Side-chain changes in a minibinder against an SMI1/KNR4 family protein

A phenylalanine lay at the heart of the site on the target, an SMI1/KNR4 family protein from Eubacteriales, with leucines nearby and charged residues around the rim. The 92-residue binder was modelled against this surface through its first and third helices. All structures and effects on binding were computed, and none was measured.

Target sequence: MKLILRLLSIDKIEDFEKIYRMVLPEKYKLFIIEFGGGYFGYANIYSLDNSSNYFIMKHKSFVPNVYLPIADNGCGDFYVLKCNGEYCSDKIYYYTHDSQEITETAYHDILEYLLDVGLKAL

Starting binder: MSIEEEIRRLLFQILRIIFDIKLAELRAERRRTRLSRRERREIRRKNRILDRLYRELERALEEFIRTANPGDREALANFIFFYEFEREIRRR

Structure prediction before any mutation:
């Protein structure tokens, strides 16, 4: 099933960055502008809209502070961006809740995550 | 390569190219400039590639639909969703 969330303007994304004191990667911001968030097959991508049930910061406490969770696997694990200070990078990492381990994925940006996971429905 | 894998490859290629075009447009907007002559030339080249890839994708989708088994229903629905979604993004 597909559920595409309401798209956000660049201004709303910049408000998010200001409020939470982070600099999101350009490709991730473009993705949110053009794709929004929600369900794309089994890809569940969080929203930057604080009024959304899928608001990204609702999940922040589940991962170590240097990571920003942008998606999950539906089973308590997260796909995360790694942030160095305020600056978050495009590379996608995987957080396993059972072992509390971070591993590197093959995804160089959120679009690669979407294409791999979203197009492999079943 | 199976027809299903060919469709996935085409969807991947198309979406990446659309994304690259949108990224160039976003960067120009953020620096408050028009697209340069070089940037416009590159976007024109990418649009020609997209036109070809869409023709290939549409042929591959037609083949998949013609040969699909009942077990392919979810894959087909997913392919149609991404096909329509990518066309919508490109049009914006």
């Amino acid at each position: 099933m597909k559920l595409i969330l309401r798209l956000l303007s660049i201004d709303k994304i910049e408000d998010f960055e200001k409020i939470y004191r982070m600099v999101l990667p350009e490709k991730y911001k473009l993705f949110i502008i053009e794709f929004g968030g929600g369900y794309f097959g089994y890809a569940n991508i969080y929203s930057l809209d604080n009024s959304s049930n899928y608001f990204i910061m609702k999940h922040k406490s589940f991962v170590p502070n240097v990571y920003l969770p942008i998606a999950d696997n539906g089973c308590g694990d997260f796909y995360v961006l790694k942030c160095n200070g305020e600056y978050c990078s495009d590379k996608i990492y995987y957080y396993t809740h059972d072992s509390q381990e971070i591993t590197e994925t093959a995804y160089h940006d959120i679009l690669e995550y979407l294409l791999d996971v979203g197009l492999k429905a079943l | 390569m199976s027809i299903e894998e060919e469709i996935r490859r085409l969807l991947f290629q198309i979406l990446r190219i659309i994304f690259d075009i949108k990224l160039a447009e976003l960067r120009a907007e953020r620096r408050r400039t028009r697209l340069s002559r070089r940037e416009r030339r590159e976007i024109r080249r990418k649009n020609r590639i997209l036109d070809r890839l869409y023709r290939e994708l549409e042929r591959a989708l037609e083949e998949f639909i013609r040969t699909a088994n009942p077990g392919d229903r979810e894959a087909l629905a997913n392919f149609i969703f991404f096909y329509e979604f990518e066309r919508e993004i490109r049009r914006r």

That phenylalanine, target F35, met binder L15, F19, F85 and I89. Each mutant was compared with the reference, the best design up to that point, which was initially the starting binder. Changes always refer to the binder.

With L15F/K22N/F81A, the binder was predicted to grip the target far worse. In helix 1, L15 had rested against target F35, L111 and L115, and K22 against target L30, while F81 in helix 3 had covered target I4 and F40. No reliable pose emerged. Crowding at position 15 and lost nonpolar surface at 81 were both plausible, but could not be separated.

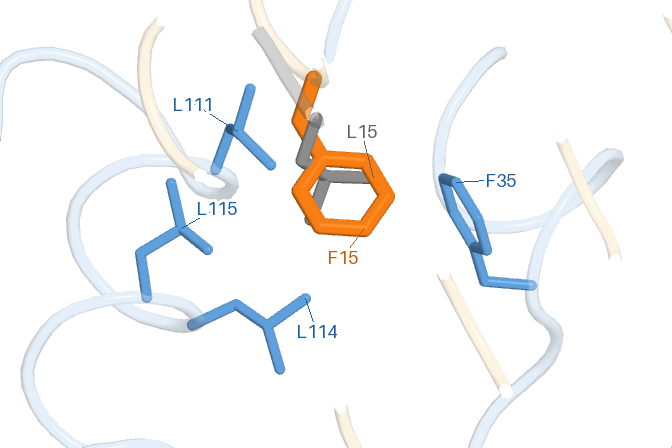
L15F beside target F35, L111, L114 and L115, with the old side chain in gray, the new one in orange and target residues in blue, as in every close-up. In every panel, a dashed line is a polar contact in that particular model; the text goes by what most predictions agree on, which may be fewer bonds.

Introducing L11H/K22Y/R92Q gave much looser predicted binding. L11 in helix 1 had lain against target L119, and the C-terminal R92 had held target E34 by a salt bridge and a backbone hydrogen bond. The mutant could not be placed confidently. A polar histidine facing leucine and an uncharged glutamine facing glutamate may each have cost something, as may the ring at 22.

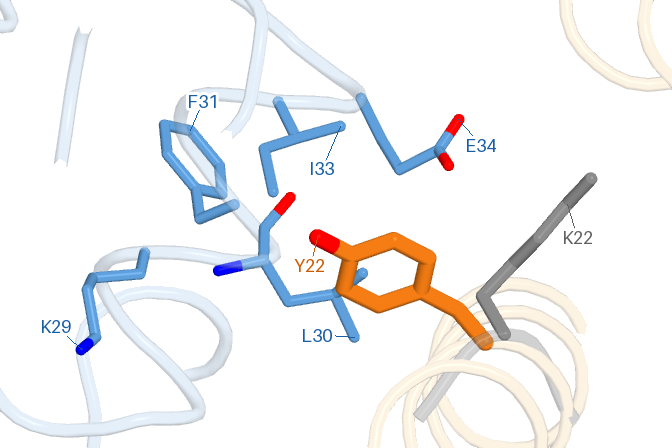
K22Y, laid onto the earlier design's pose, near target K29, L30, F31, I33 and E34.

R8M severely impaired modelled binding. R8, in helix 1, had leaned on target L119 and hydrogen-bonded to its backbone. Methionine, which has no side-chain donor, only grazed target L119 and A121. The pose shifted, separating binder R16 from target E112 and binder I89 from target F35, which suggested that the arginine helped to position the binder.

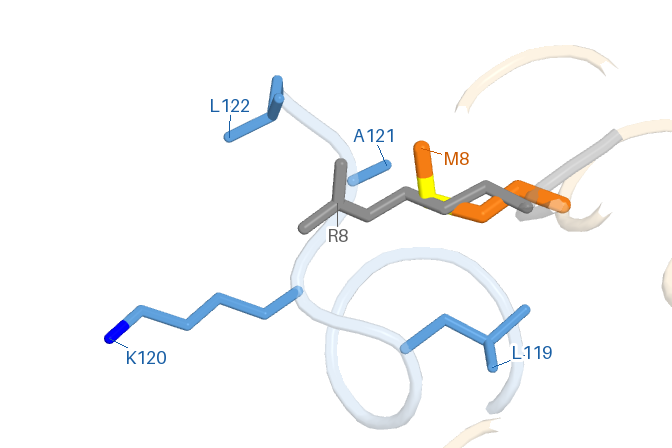
R8M beside target L119, K120, A121 and L122.

The R8W/E74Y/R92Y mutant was computed to hold the target far less well, and had no dependable pose. Aromatic rings replaced both arginines that had bonded to the target backbone, along with a helix 3 glutamate that had only brushed target Y42 and L122. The arginines seemed the likelier losses, given their former contacts.

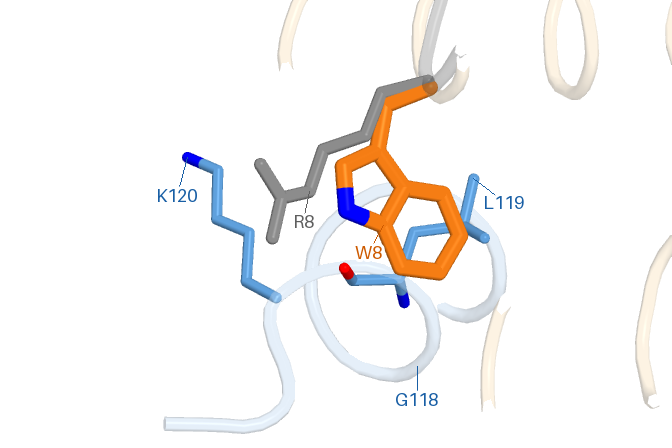
R8W, laid onto the earlier design's pose, near target G118, L119 and K120.

Introducing L26F gave tighter predicted binding. This helix 1 leucine had scarcely reached target L30 and I33, whereas phenylalanine settled against both and extended to target I10. The larger ring probably filled an underused hydrophobic patch. Elsewhere, binder R8 moved its backbone hydrogen bond from target L119 to L122, and binder F82 exchanged target G118 for L122. L26F was carried forward in the new reference.

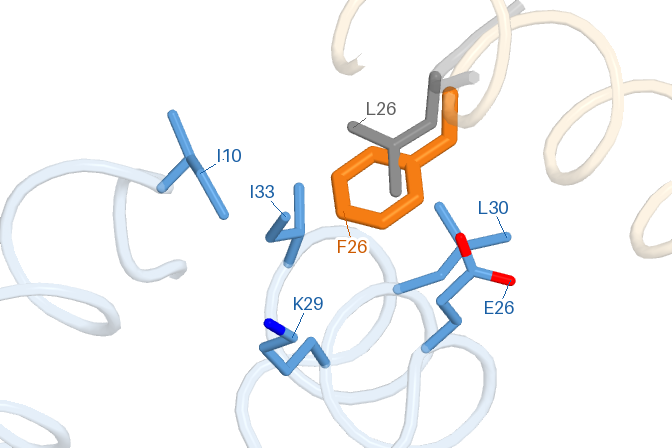
L26F beside target I10, E26, K29, L30 and I33.

R8K/R30F/R92N greatly weakened modelled binding and left no trustworthy pose. The three arginines had bonded to the backbone of target L122, to target E14 and to target E34, respectively. Only position 8 kept its positive charge, and the loss could not be assigned to any one change.

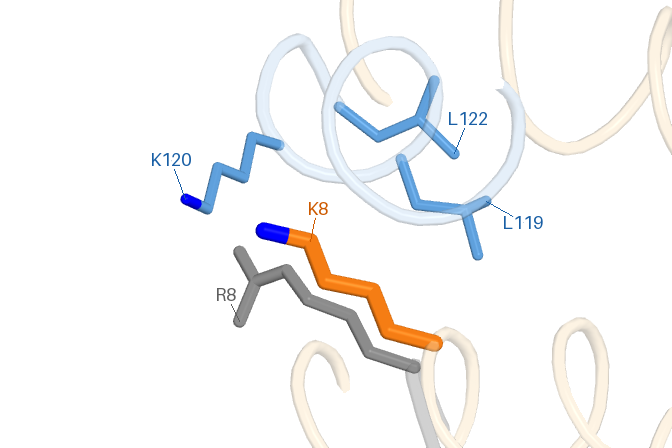
R8K beside target L119, K120 and L122.

With L23I, the predicted grip was far worse. Isoleucine at this helix 1 position touched target K27 and L30 just as leucine had, so the contacts did not explain the result. Branching next to the backbone may have suited the helix or the local fit less well.

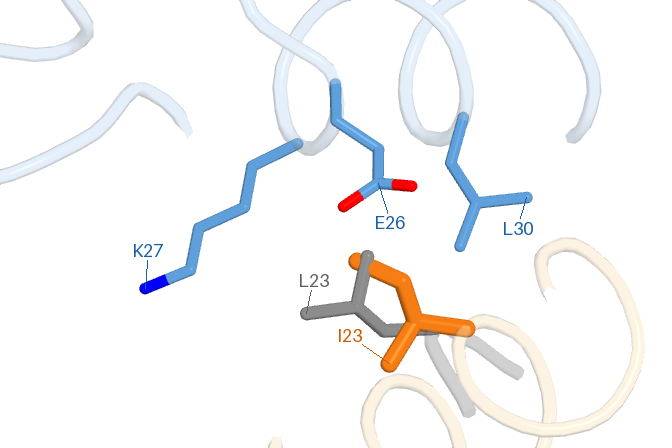
L23I beside target E26, K27 and L30.

Introducing R30F/I89V/R91N led to much looser computed binding. At the far end of helix 1, F30 gave up the salt bridge to target E14 and merely skimmed target K29. In helix 3, the shorter V89 no longer reached target F35, and position 91 had no stable contact before or after. Binder L15 also left target L111, so thinner hydrophobic packing was one possible cause.

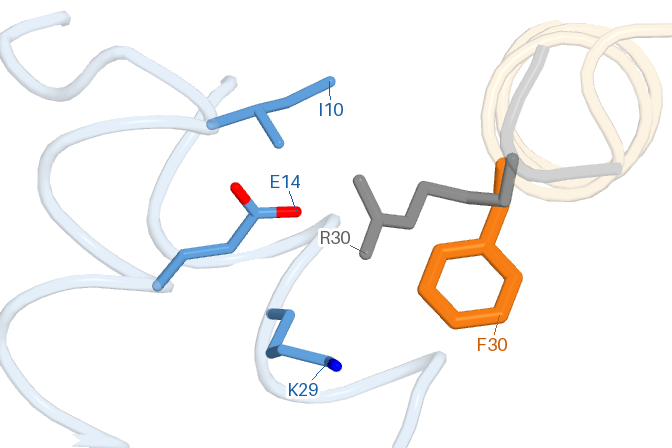
R30F beside target I10, E14 and K29.

R30N/N78D/F85L greatly improved predicted binding. In helix 3, N78 had touched target L122, whereas D78 formed a salt bridge with target K2. L85 kept target F35 and F40 but released I4. Binder F81 and F82 gained contact with target F40, and binder E74 hydrogen-bonded to target Y42. N30 made no lasting contact, so the bridge to target E14 was dispensable in this combination. The new charge pair and the smaller side chain may together have seated helix 3 better. All three changes joined L26F in the reference.

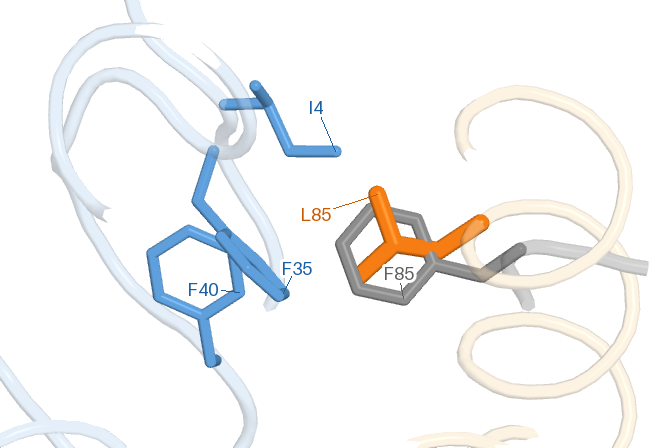
F85L beside target I4, F35 and F40.

With R8K/N30F/R92N, the binder was expected to grip far worse. R8 in the new reference bonded to the backbone of target L119 and touched A121, while K8 bonded to the backbone of target L122. N92 lost target E34, and F30 made only glancing contact with target E14 and K29. Binder L11 and L15 also lost hydrophobic partners, suggesting a disturbance well beyond the changed positions.

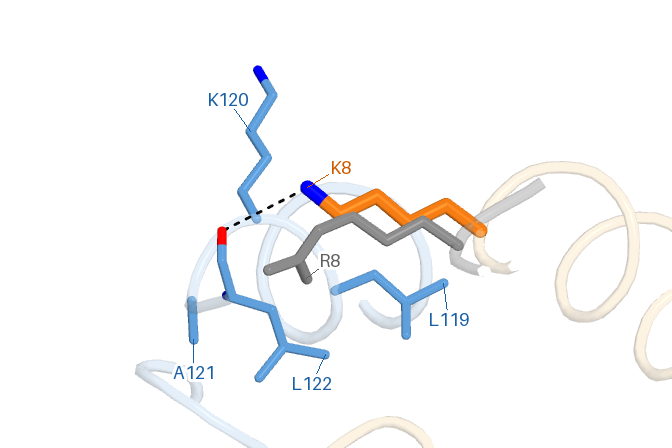
R8K beside target L119, K120, A121 and L122.

Introducing F12L loosened predicted binding. The helix 1 phenylalanine had lain across target L115 and A121. Leucine kept L115 but met target L119 and K120 in place of A121, and binder E74 lost its bond to target Y42. The broad ring may have fitted this surface better, although leucine did not lack partners.

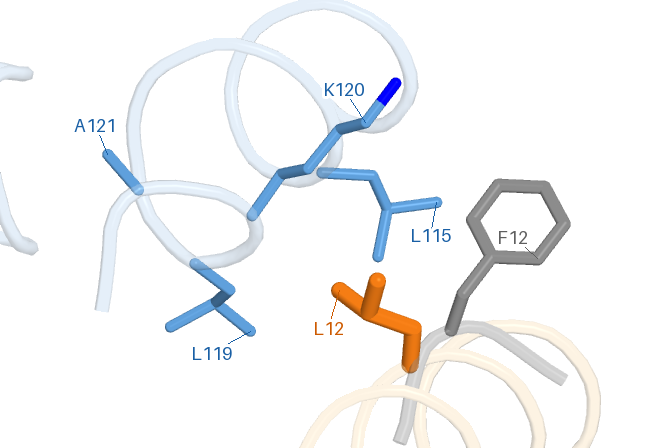
F12L beside target L115, L119, K120 and A121.

L11N/F19H/E74K sharply impaired computed binding, and no convincing pose was found. F19 had sat in the middle of helix 1, surrounded by target K27, L30, F31, F35 and L111. The mutant placed polar groups there and opposite target L119, and reversed the charge of the residue bonded to target Y42. Burying polar side chains was a likely penalty, though no change was tested alone.

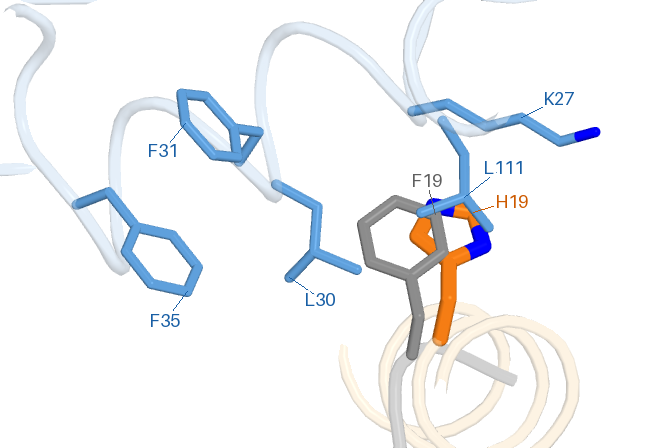
F19H beside target K27, L30, F31, F35 and L111.

With R92N alone, the modelled grip was far worse. The short, neutral asparagine kept neither the salt bridge to target E34 nor the bond to its backbone. Binder L85 also lost target F40, and binder E74 lost target Y42. The terminal arginine thus appeared to tether helix 3, and its removal could have accounted for much of the loss in earlier mutants carrying R92N.

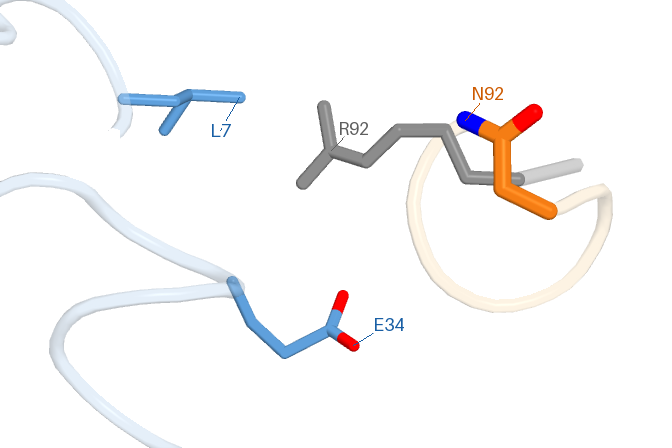
R92N beside target L7 and E34.

Introducing R8K by itself gave much looser predicted binding. Lysine rested on target L122 without the backbone hydrogen bond to L119, and binder R16 came close to the like charge of target K27. Positive charge was evidently insufficient at position 8. The reach and multiple donors of arginine probably mattered.

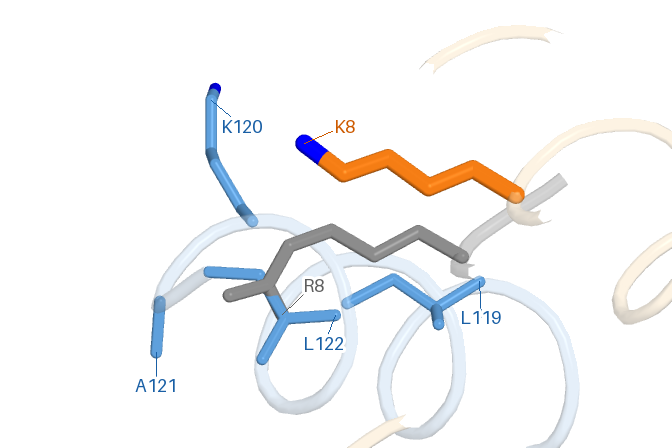
R8K beside target L119, K120, A121 and L122.

L85F, which restored the starting residue, impaired predicted binding. Both side chains contacted target F35 and F40, but with the ring in place, binder E74, D78 and I89 lost contacts with target Y42, K2 and E34, respectively. The extra bulk may have held helix 3 slightly away. This reversal indicated that leucine had contributed to the earlier gain.

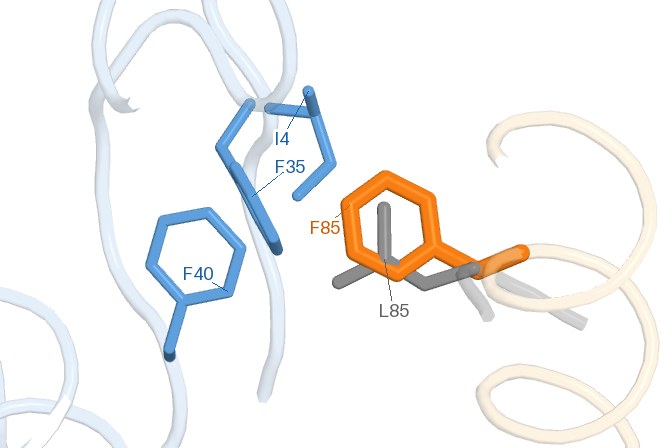
L85F beside target I4, F35 and F40.

The R8K/R16T/L23I mutant was predicted to hold the target far less well. K8 touched target L119 and L122 without a hydrogen bond, and I23 retained only target L30. R16, in helix 1, had bridged to target D109 and E112 and lain along L111, whereas threonine hardly reached L111 and formed neither bridge. Because R8K and L23I had each been damaging alone, the cost of R16T remained unknown.

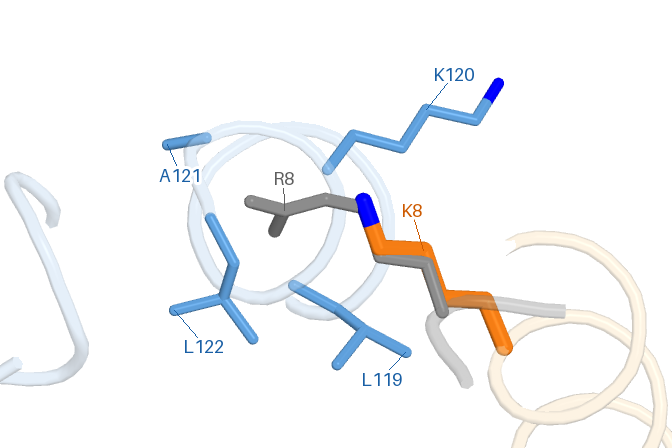
R8K beside target L119, K120, A121 and L122.

Introducing R27K/F81Y/I89L resulted in much looser modelled binding. Binder K27, in helix 1, still touched target E26 but formed no salt bridge. Y81 left target K2, I4 and F40 and hydrogen-bonded to the backbone of target L3, while L89 kept target F35 but not E34. New polar contacts from binder K22 and N30 apparently did not make up for these losses, whose separate costs were unresolved.

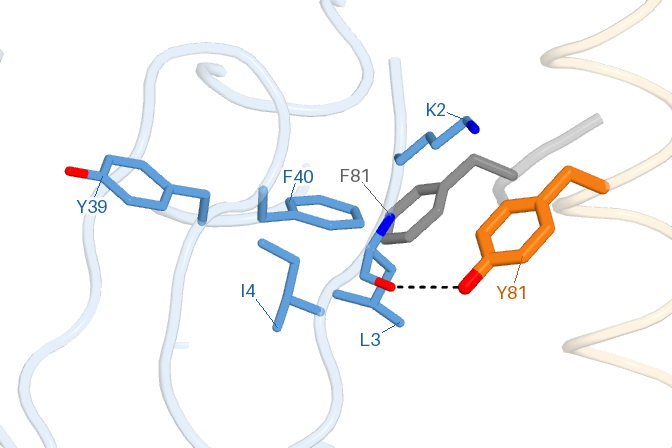
F81Y beside target K2, L3, I4, Y39 and F40.

L15M had essentially no effect on predicted binding. Methionine met the same target F35, L111 and L115 as leucine, consistent with a pocket that accepted a flexible nonpolar chain of similar size. The change was not carried forward.

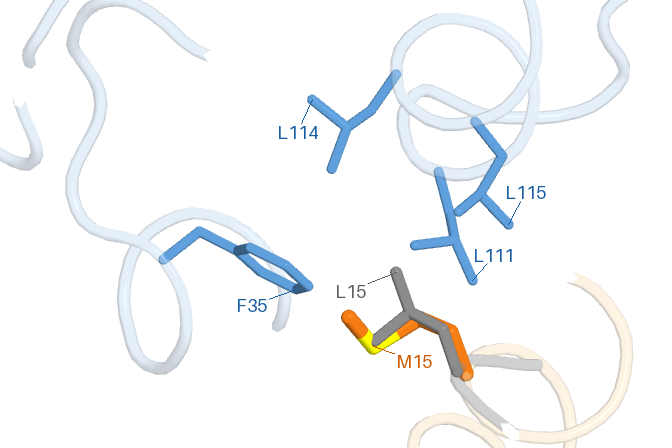
L15M beside target F35, L111, L114 and L115.

The best design overall was L26F/R30N/N78D/F85L, which had a confidently modelled interface and was predicted to bind far better than the starting binder.

Final binder: MSIEEEIRRLLFQILRIIFDIKLAEFRAENRRTRLSRRERREIRRKNRILDRLYRELERALEEFIRTANPGDREALADFIFFYELEREIRRR

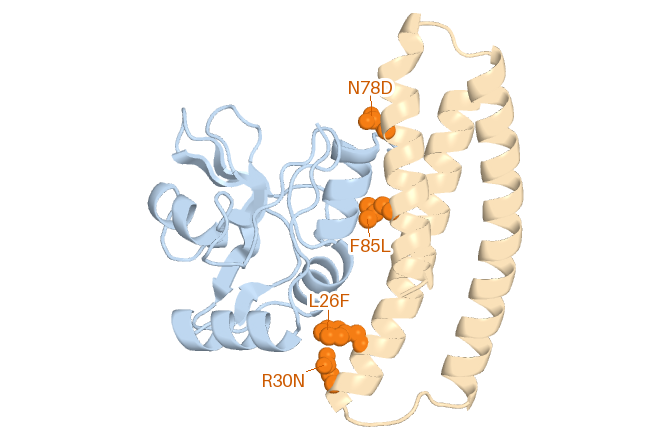
The whole final complex, with the target in pale blue, the binder in pale orange and side chains that differ from the start as orange spheres.

The predictions favored a hydrophobic core with an arginine near each end of the binder chain. R8 reached the backbone around target L119, and R92 held target E34. Along helix 1, single changes supported phenylalanine at 12 against target L115, leucine or methionine at 15 against target F35 and L111, leucine at 23 against target L30, and phenylalanine at 26 against target I10 and I33. In helix 3, leucine was preferred to phenylalanine at 85, against target F35 and F40.

Other features of the favored design were never tested in isolation. These included nonpolar L11, F19, F81, F82 and I89, the bond from E74 to target Y42, and the salt bridges from R16 to target D109 and E112, R27 to target E26, and D78 to target K2. The predictions argued against lysine or methionine at 8, asparagine at 92, isoleucine at 23, leucine at 12 and, less directly, polar side chains in the core. Added bulk was favored at 26, where the original side chain fell short of the target, but not at 85, where leucine already reached it.